The surface this nanobody covers on bacterial thioredoxin centres on the active-site Cys-Pro-Pro-Cys motif. Beside it lie hydrophobic loops with exposed backbone groups, and a charged patch formed by an arginine and an aspartate.

Target: MVHINSEADFKIQVLDANKICLVDLFSNRCPPCKVLAPTISSLADRYAGKVTMCKVDVDQAPAVAQQYGVSAIPTVLIINNGKEIKRLIGLQPEPEYVAVLDKLVGEDKK

Starting nanobody: QVQLVESGGGVVQAGGSLRLSCAASGSFSYITGGAWYRQAPGNVRRLVAAIRDSSRPTNYEDSVRGRFTISRDNAENTVSLQMNSLKPEDTAIYYCNVRVYFFNAGVVHQSWGQGTQVTVSS

Co-folded model of the target and the binder:
């Protein structure tokens, strides 16, 4: 689990990484964000070595939320090699994330 | 969605008071947070005061501490800013910022008001 505290850190850890990243945009005072947190932890275990899980607190790194036009949280961005390929807005059940990630991981295996 | 109605701005003499109000309406469940920002000519928008869900959540810009009071009315879905002992330096466009929870969508959404002018004459 990678914790991102700034736009500069986001660039290094997500945009410049040659990896599949799941970015959880959240806030500490966000009830659905707290409900989602166990799901993100479960996905981190499930996709260890395949997908990098990143957490961005929008109150600490507001520039990241602004860059992606995010005004609703939680928002999960799926970023592959620095490019956004999918966006899931609001609280979603775990199978929704698994379906997206399995398809992406399968495509990268070829 | 969310509609914000700001009111209470205007022109006031130095030393006077104004009360800004920001009423939220829409299909949301409840307000989770509120804040007031201000933007003076030629400057960036800056936080003035913020109120959160926690028991002692208020933050104030140093220059307004002791003069301004942020409050919320959960029954009316309103965030207010009582501004006392106003100074010419308080002249700005004031913007409310409200976070609302949509329980069915499982999302907290942030919305900005249109802005209201406050002018403090000496």

All structures and outcomes described here come from computation rather than experiment. Numbering is sequential along each chain and follows no antibody scheme.

At the start, CDR3 makes most of the contacts: its backbone hydrogen-bonds to target Ser71, Ile73 and Leu91, its Tyr101 rests on target Pro31 and Pro32, and its Arg99 pairs with target Asp59. Each mutant is compared with the parent sequence, the best design so far. Substituted residues always belong to the binder.

## Mutant 1

In CDR3, glycine 106 changes to asparagine and glutamine 110 to valine. The old residues form backbone hydrogen bonds with target Leu91 and Ser71, respectively.

The mutant ranks far worse, and the parent sequence stays. No reliable binding pose emerges. Both new residues retain the backbone groups needed for those bonds, so the contacts do not explain the loss.

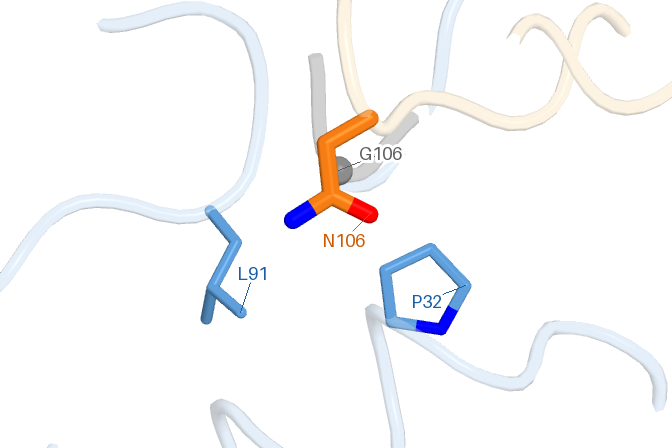
Glycine 106 to asparagine near target Pro32 and Leu91, with the old residue gray, the new one orange and the target blue. Here and below, any dashes link polar atoms that lie close in one sampled model; the description keeps to bonds found in a majority of the models.

## Mutant 2

Alanine 105, which grazes target Gly90 and Leu91, goes to arginine. Glutamine 110, backbone-bonded to target Ser71, goes to alanine.

This pair is predicted to improve binding, and both substitutions enter the parent sequence. Arg105 remains at the margin, and Ala110 keeps the backbone bond. The glutamine side chain therefore seems dispensable, although no new contact accounts for the gain.

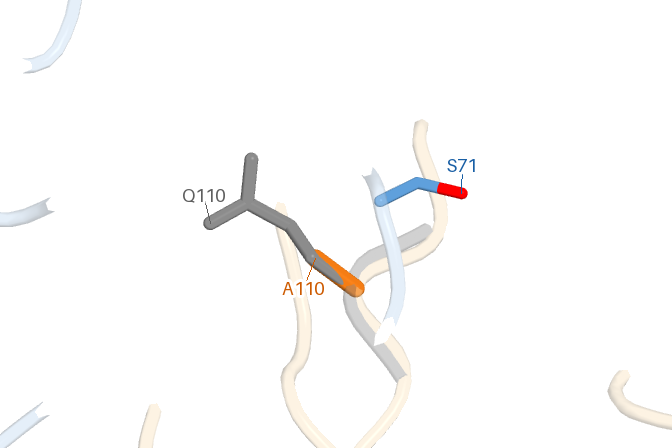
Glutamine 110 to alanine beside target Ser71.

## Mutant 3

The substitutions are glycine 33 to valine in CDR1 and arginine 99 to lysine in CDR3. Gly33 has no lasting target contact, while Arg99 forms a salt bridge with target Asp59.

The result scores far below the parent sequence and cannot be placed reliably on the target. Lysine keeps the charge but lacks arginine's flat, branched hydrogen-bonding group. That may matter, though its effect cannot be separated from the valine's.

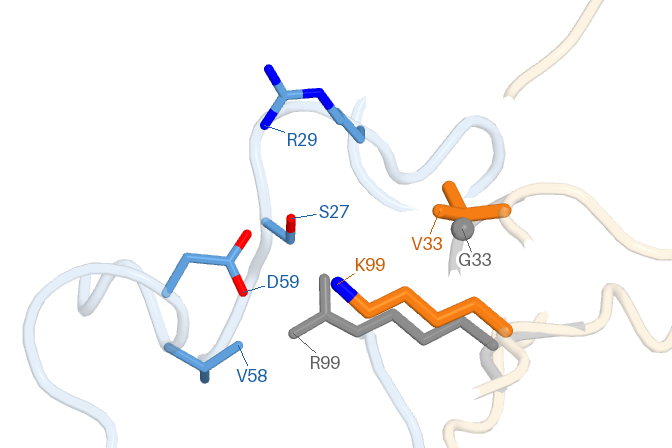
Arginine 99 to lysine and glycine 33 to valine, with target Arg29 and Asp59.

## Mutant 4

Threonine 32 goes to asparagine and arginine 52, in CDR2, to threonine; both originals brush target Arg29, and Arg52 also Asp59. Glycine 106, bonded to target Leu91, goes to proline. Valine 108, which sits against target Cys30, Pro32 and Ile73 and bonds to the Ile73 backbone, goes to leucine.

Together they are expected to reduce affinity sharply, and no dependable pose remains. Proline restricts the backbone and has no amide hydrogen, so it may disrupt CDR3's pairing, while leucine may overfill the valine's niche.

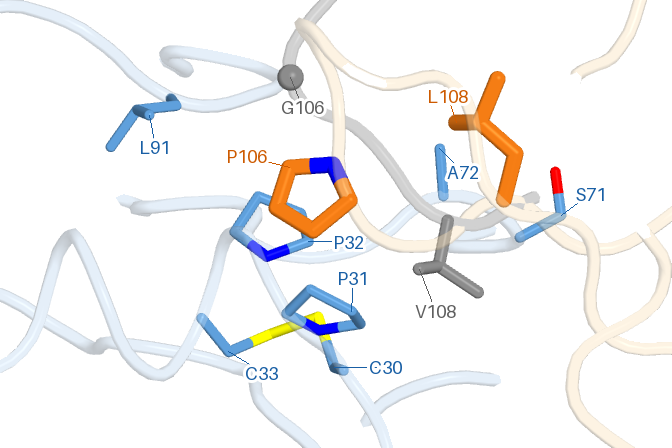
Valine 108 to leucine and glycine 106 to proline, overlaid on the parent pose near target Cys30, Pro32 and Leu91.

## Mutant 5

Arginine 52 changes to asparagine, glycine 106 to asparagine and histidine 109 to leucine. Arg52 only skims target Arg29 and Asp59, Gly106 bonds to target Leu91, and His109 rests on target Ser71.

This mutant outperforms the parent sequence in silico and replaces it. The pose shifts: Asn52 grazes target Asp59, Asn106 trades the Leu91 bond for contact with target Pro32, and Leu109 meets target Ala72. Binder Tyr30 now engages target Arg29 and binder Leu47 reaches target Pro62, while binder Val107 loses its packing. Removing a positive charge near Arg29 may help, as may the hydrophobic leucine, but neither is tested alone.

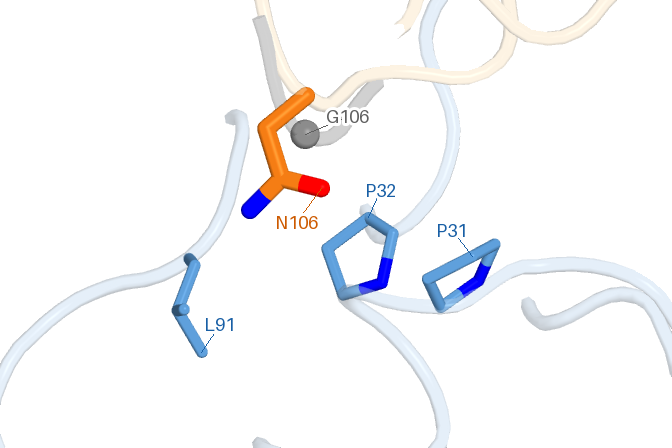
Glycine 106 to asparagine near target Pro31, Pro32 and Leu91, with the old binder overlaid on the new pose.

## Mutant 6

Here threonine 32 goes to serine, glycine 33 to alanine, aspartate 53 to leucine and arginine 99 to glutamine. Thr32 and CDR2's Asp53 lie against target Arg29, and Gly33 and Asp53 are near target Asp59. Arg99 makes the Asp59 salt bridge and touches target Val58.

The set is predicted to impair binding severely, leaving the pose uncertain. Neutral glutamine cannot form a salt bridge, and leucine removes a negative charge beside Arg29, so lost charge complementarity is a plausible cause.

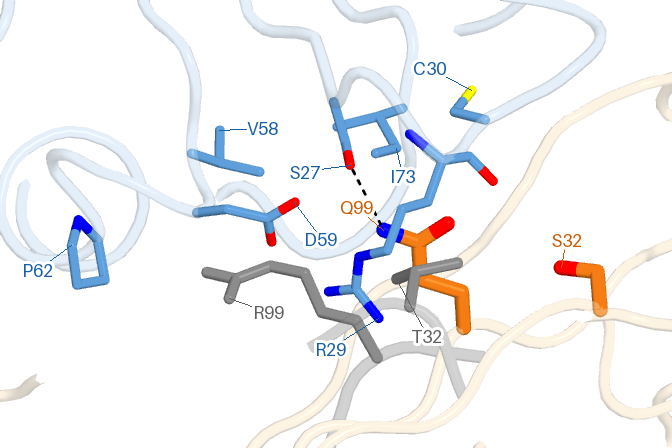
Arginine 99 to glutamine and threonine 32 to serine, with target Arg29, Val58 and Asp59.

## Mutant 7

Tyrosine 30 in CDR1 changes to glutamate, and threonine 58 in CDR2 to isoleucine. Tyr30 lies against target Arg29 and bonds to its backbone. Thr58 bonds to the backbone of target Asp59 and touches Gln60.

The mutant underperforms heavily in silico, with no trustworthy pose. Glutamate could in principle pair with Arg29, but that may not compensate for losing the tyrosine contact and the threonine hydroxyl.

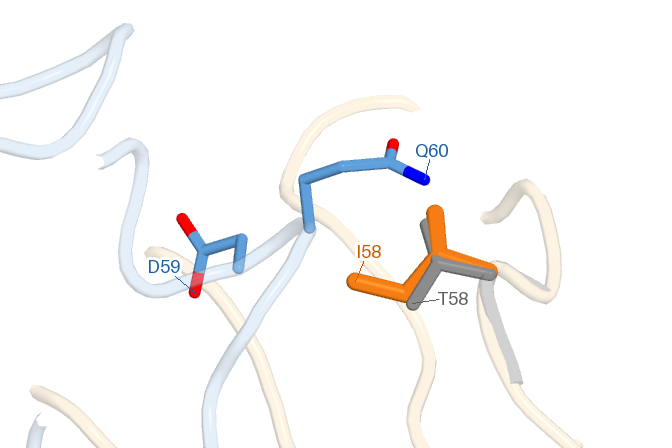
Threonine 58 to isoleucine, overlaid on the parent pose beside target Asp59 and Gln60.

## Mutant 8

All substitutions fall in CDR2: asparagine 52 to tyrosine, aspartate 53 to glutamate and threonine 58 to serine. Asn52 grazes target Asp59, Asp53 touches target Arg29 near the like-charged Asp59, and Thr58 engages target Asp59 and Gln60.

It ranks far worse than the parent sequence. In a shifted pose, Tyr52 meets Asp59, Glu53 forms a salt bridge with Arg29, and binder Leu109 touches target Ser71. However, Ser58 disengages, as do binder Tyr30 and Leu47. The losses may outweigh the gains; a new salt bridge does not guarantee a better prediction.

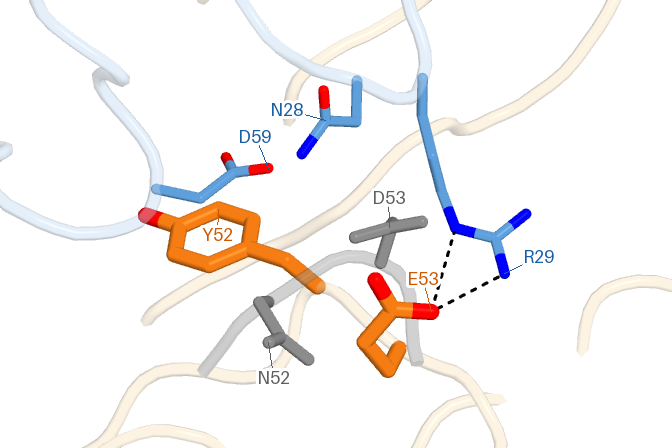
Aspartate 53 to glutamate and asparagine 52 to tyrosine, with target Asn28, Arg29 and Asp59.

## Mutant 9

At two positions touching target Arg29, tyrosine 30 goes to phenylalanine and aspartate 53 to tyrosine. Threonine 58, bonded to target Asp59, goes to phenylalanine, and valine 108, against target Cys30 and Ile73, to leucine.

These changes are expected to reduce affinity greatly, and no clear pose is found. Lost hydroxyls at 30 and 58 could be responsible, as could extra bulk at 53, 58 and 108.

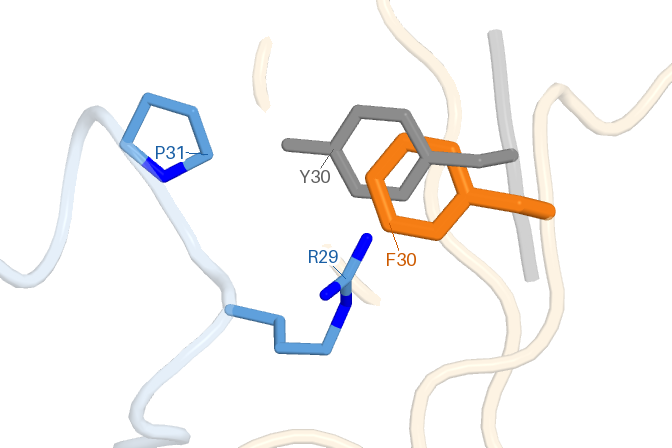
Tyrosine 30 to phenylalanine near target Arg29 and Pro31.

## Mutant 10

Tyrosine 30 changes to methionine and threonine 58 to glycine. The originals hydrogen-bond to the target backbone at Arg29 and Asp59, respectively.

The pair scores far below the parent sequence, and its placement is unresolved. Neither replacement offers a side-chain hydrogen-bond donor, which this pose may depend on.

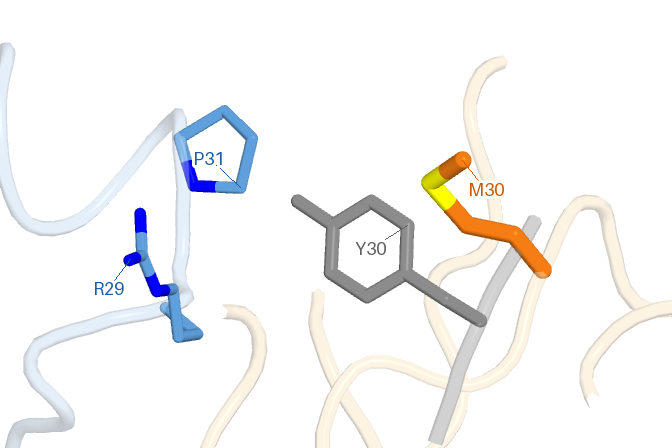
Tyrosine 30 to methionine near target Arg29 and Pro31.

## Mutant 11

Tyrosine 30, on target Arg29, goes to lysine. In CDR3, tyrosine 101 goes to aspartate, asparagine 106 to tyrosine and valine 107 to lysine. Tyr101 covers target Pro31 and Pro32, Asn106 touches Pro32, and Val107 skims target Pro32, Ala72 and Ile73.

Binding is predicted to be strongly impaired, and no credible pose appears. Charged groups are costly to strip of water, so placing them against this nonpolar surface probably contributes. Lys30 may also repel Arg29.

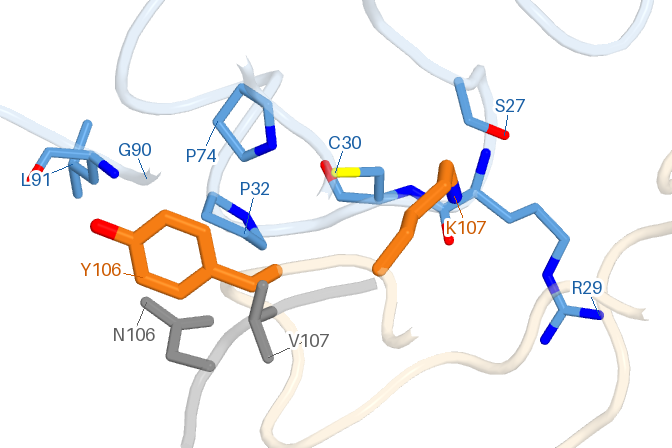
Asparagine 106 to tyrosine and valine 107 to lysine, overlaid on the parent pose near target Pro32, Gly90 and Leu91.

## Mutant 12

Within CDR1, tyrosine 30 changes to lysine and threonine 32 to leucine. Both old residues rest against target Arg29.

In silico, the mutant underperforms by a wide margin and lacks a well-defined pose. Charge repulsion from lysine or crowding by leucine could each disturb the fit around Arg29.

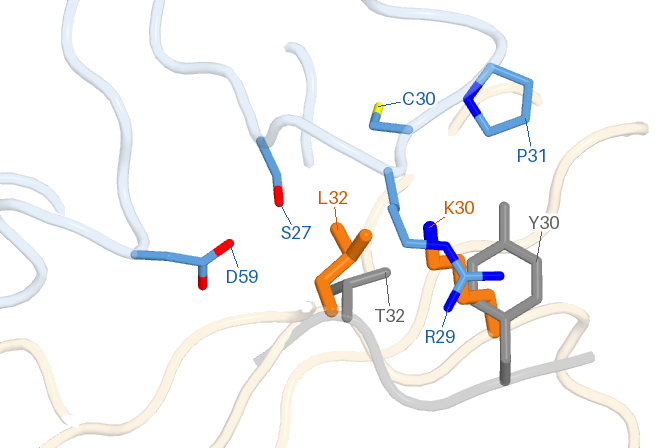
Threonine 32 to leucine and tyrosine 30 to lysine, overlaid on the parent pose near target Arg29 and Pro31.

## Mutant 13

Aspartate 53, touching target Arg29 and near target Asp59, goes to lysine. The binder's asparagine 59, a CDR2 residue bonded to the backbone of target Gln60, goes to tyrosine.

This design ranks much worse, with no reliable placement. Lysine might suit Asp59, but it probably repels Arg29, and the larger tyrosine may be unable to keep the Gln60 bond.

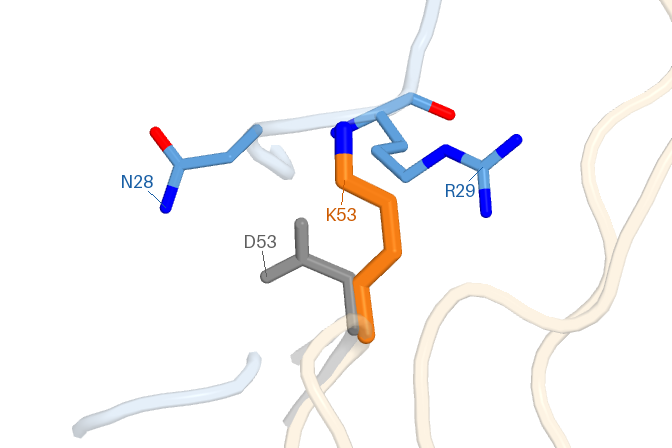
Aspartate 53 to lysine, overlaid on the parent pose beside target Asn28 and Arg29.

## Mutant 14

Threonine 58 changes to tyrosine, asparagine 59 to lysine and alanine 110 to aspartate. The originals bond to the target backbone at Asp59, Gln60 and Ser71, respectively, and Ala110 also sits against Ser71.

The combination scores far below the parent sequence and yields no convincing pose. The longer CDR2 side chains may break short polar contacts, and Asp110 may partly bury an unpaired charge.

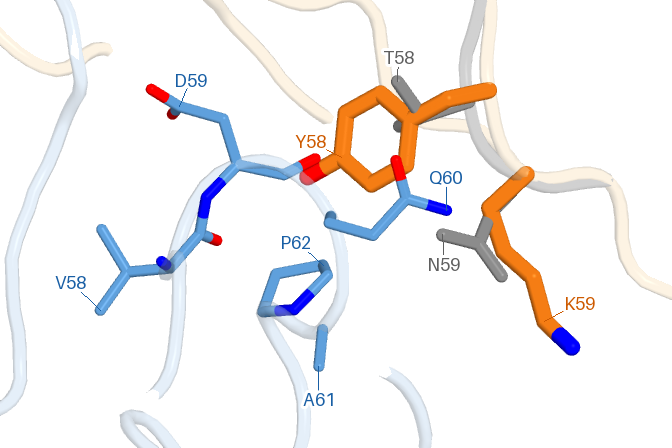
Threonine 58 to tyrosine and asparagine 59 to lysine, overlaid on the parent pose near target Asp59, Gln60 and Pro62.

## Mutant 15

Glycine 33 goes to valine, phenylalanine 103 to isoleucine, valine 107 to leucine and alanine 110 to valine. Gly33 grazes target Asp59, and CDR3's Phe103 has no stable contact. Val107 skims target Pro32, Ala72 and Ile73, and Ala110 bonds to target Ser71.

The substitutions are expected to enhance affinity, and all join the parent sequence. As the pose shifts, Val33 settles against target Arg29 and Leu107 against Ala72; Val110 keeps its backbone bond, and Ile103 stays off the target. Binder Asn52 reaches Arg29, Arg99 hydrogen-bonds to target Ser27, and Asn106 pairs its backbone with target Leu91. Binder Tyr30 and Leu47 let go. Modestly larger hydrophobic side chains may fill gaps, though no single substitution can take the credit.

Val33 and Val110, like Asn106, first appear in mutants that rank far worse, so a poor combination does not condemn each of its members.

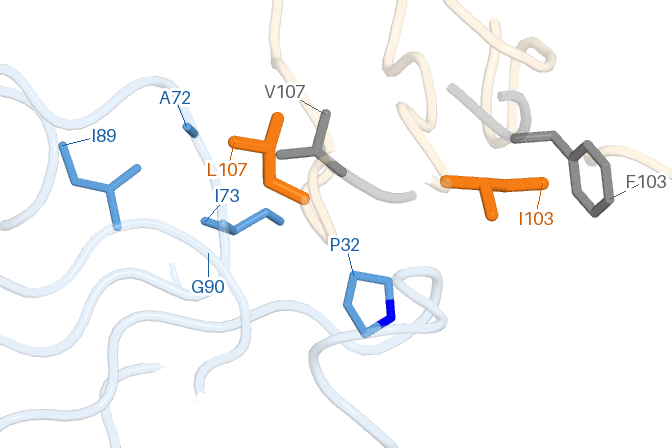
Valine 107 to leucine and phenylalanine 103 to isoleucine, with target Ala72, Ile73 and Gly90.

## Mutant 16

Proline 57 in CDR2, which has no persistent target contact, changes to valine. Arginine 99, bonded to target Ser27 and Asp59, changes to lysine.

The mutant ranks far worse. Lys99 keeps the salt bridge but merely touches Ser27, and Val57 makes no stable contact. Binder Thr32 gains a bond to the backbone of target Arg29, and Val110 meets target Ile73. Arginine's ability to bond with both Ser27 and Asp59 probably matters, although losing the proline could also loosen CDR2.

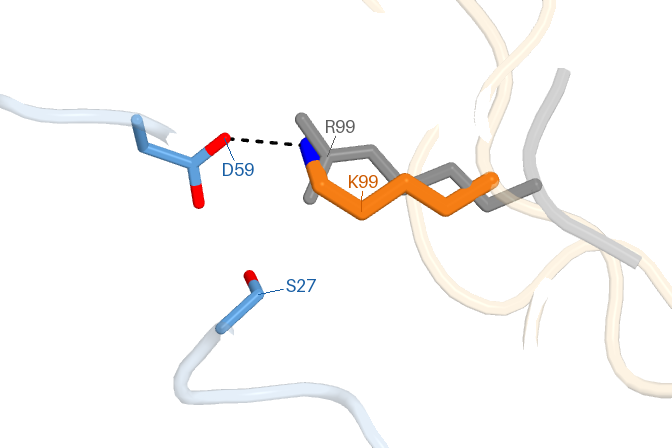
Arginine 99 to lysine beside target Ser27 and Asp59.

## Mutant 17

The substitutions are threonine 32 to leucine, arginine 99 to lysine, tyrosine 101 to leucine and asparagine 106 to glycine. Thr32 brushes target Arg29 and Pro31, and Arg99 holds target Ser27 and Asp59. Tyr101 covers target Pro31 and Pro32, while Asn106 both touches and bonds to target Leu91.

These are predicted to impair binding greatly. Leu32 reaches Pro31, but Lys99 retains only the salt bridge, Leu101 only Pro32, and Gly106 only the backbone bond. Binder Asn52 also leaves Arg29. Several small losses probably add up.

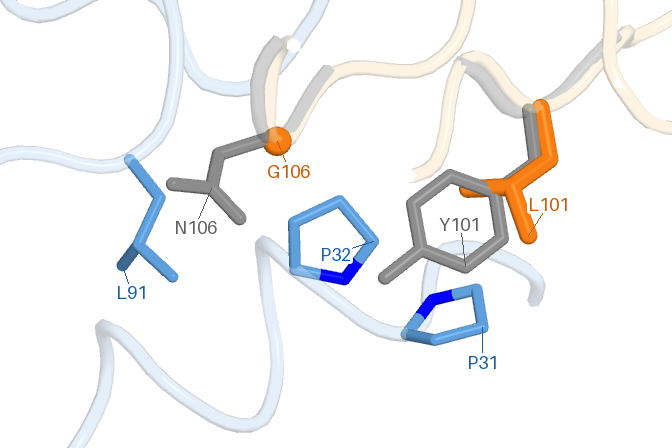
Asparagine 106 to glycine and tyrosine 101 to leucine, with target Pro31, Pro32 and Leu91.

## What the predictions favor

The best design is mutant 15, which inherits from mutants 2 and 5 and ranks far better than the start. It differs from the start by Val33, Asn52, Ile103, Arg105, Asn106, Leu107, Leu109 and Val110.

Final nanobody: QVQLVESGGGVVQAGGSLRLSCAASGSFSYITVGAWYRQAPGNVRRLVAAINDSSRPTNYEDSVRGRFTISRDNAENTVSLQMNSLKPEDTAIYYCNVRVYFINRNLVLVSWGQGTQVTVSS

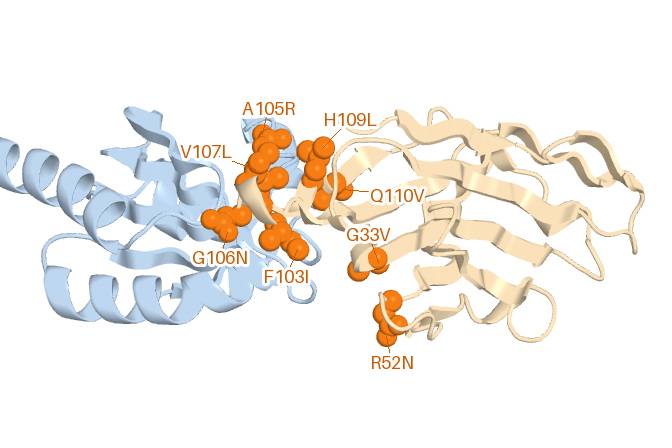
The final complex, with the target pale blue, the binder pale orange and side chains that differ from the start as orange spheres.

The predictions favor an interface carried by CDR3, with the backbone of binder positions 106, 108 and 110 bonded to target Leu91, Ile73 and Ser71. Aliphatic side chains suit this stretch: Leu107 and Leu109 against target Ala72, and Val108 against target Cys30, Pro32 and Ile73. Position 101 appears to need a broad ring spanning both active-site prolines, and position 99 an arginine reaching target Ser27 and Asp59. Compact, neutral residues at 33 and 52 fit against target Arg29.

Every mutant combines substitutions, so the cautions are inferences. The predictions argue against replacing Arg99, even with lysine, enlarging Val108, putting proline at 106, or introducing charge at 101, 107 or 110. They also favor keeping Tyr30, Thr32, Asp53, Thr58 and Asn59 in the binder's flanking loops, and avoiding added positive charge beside target Arg29.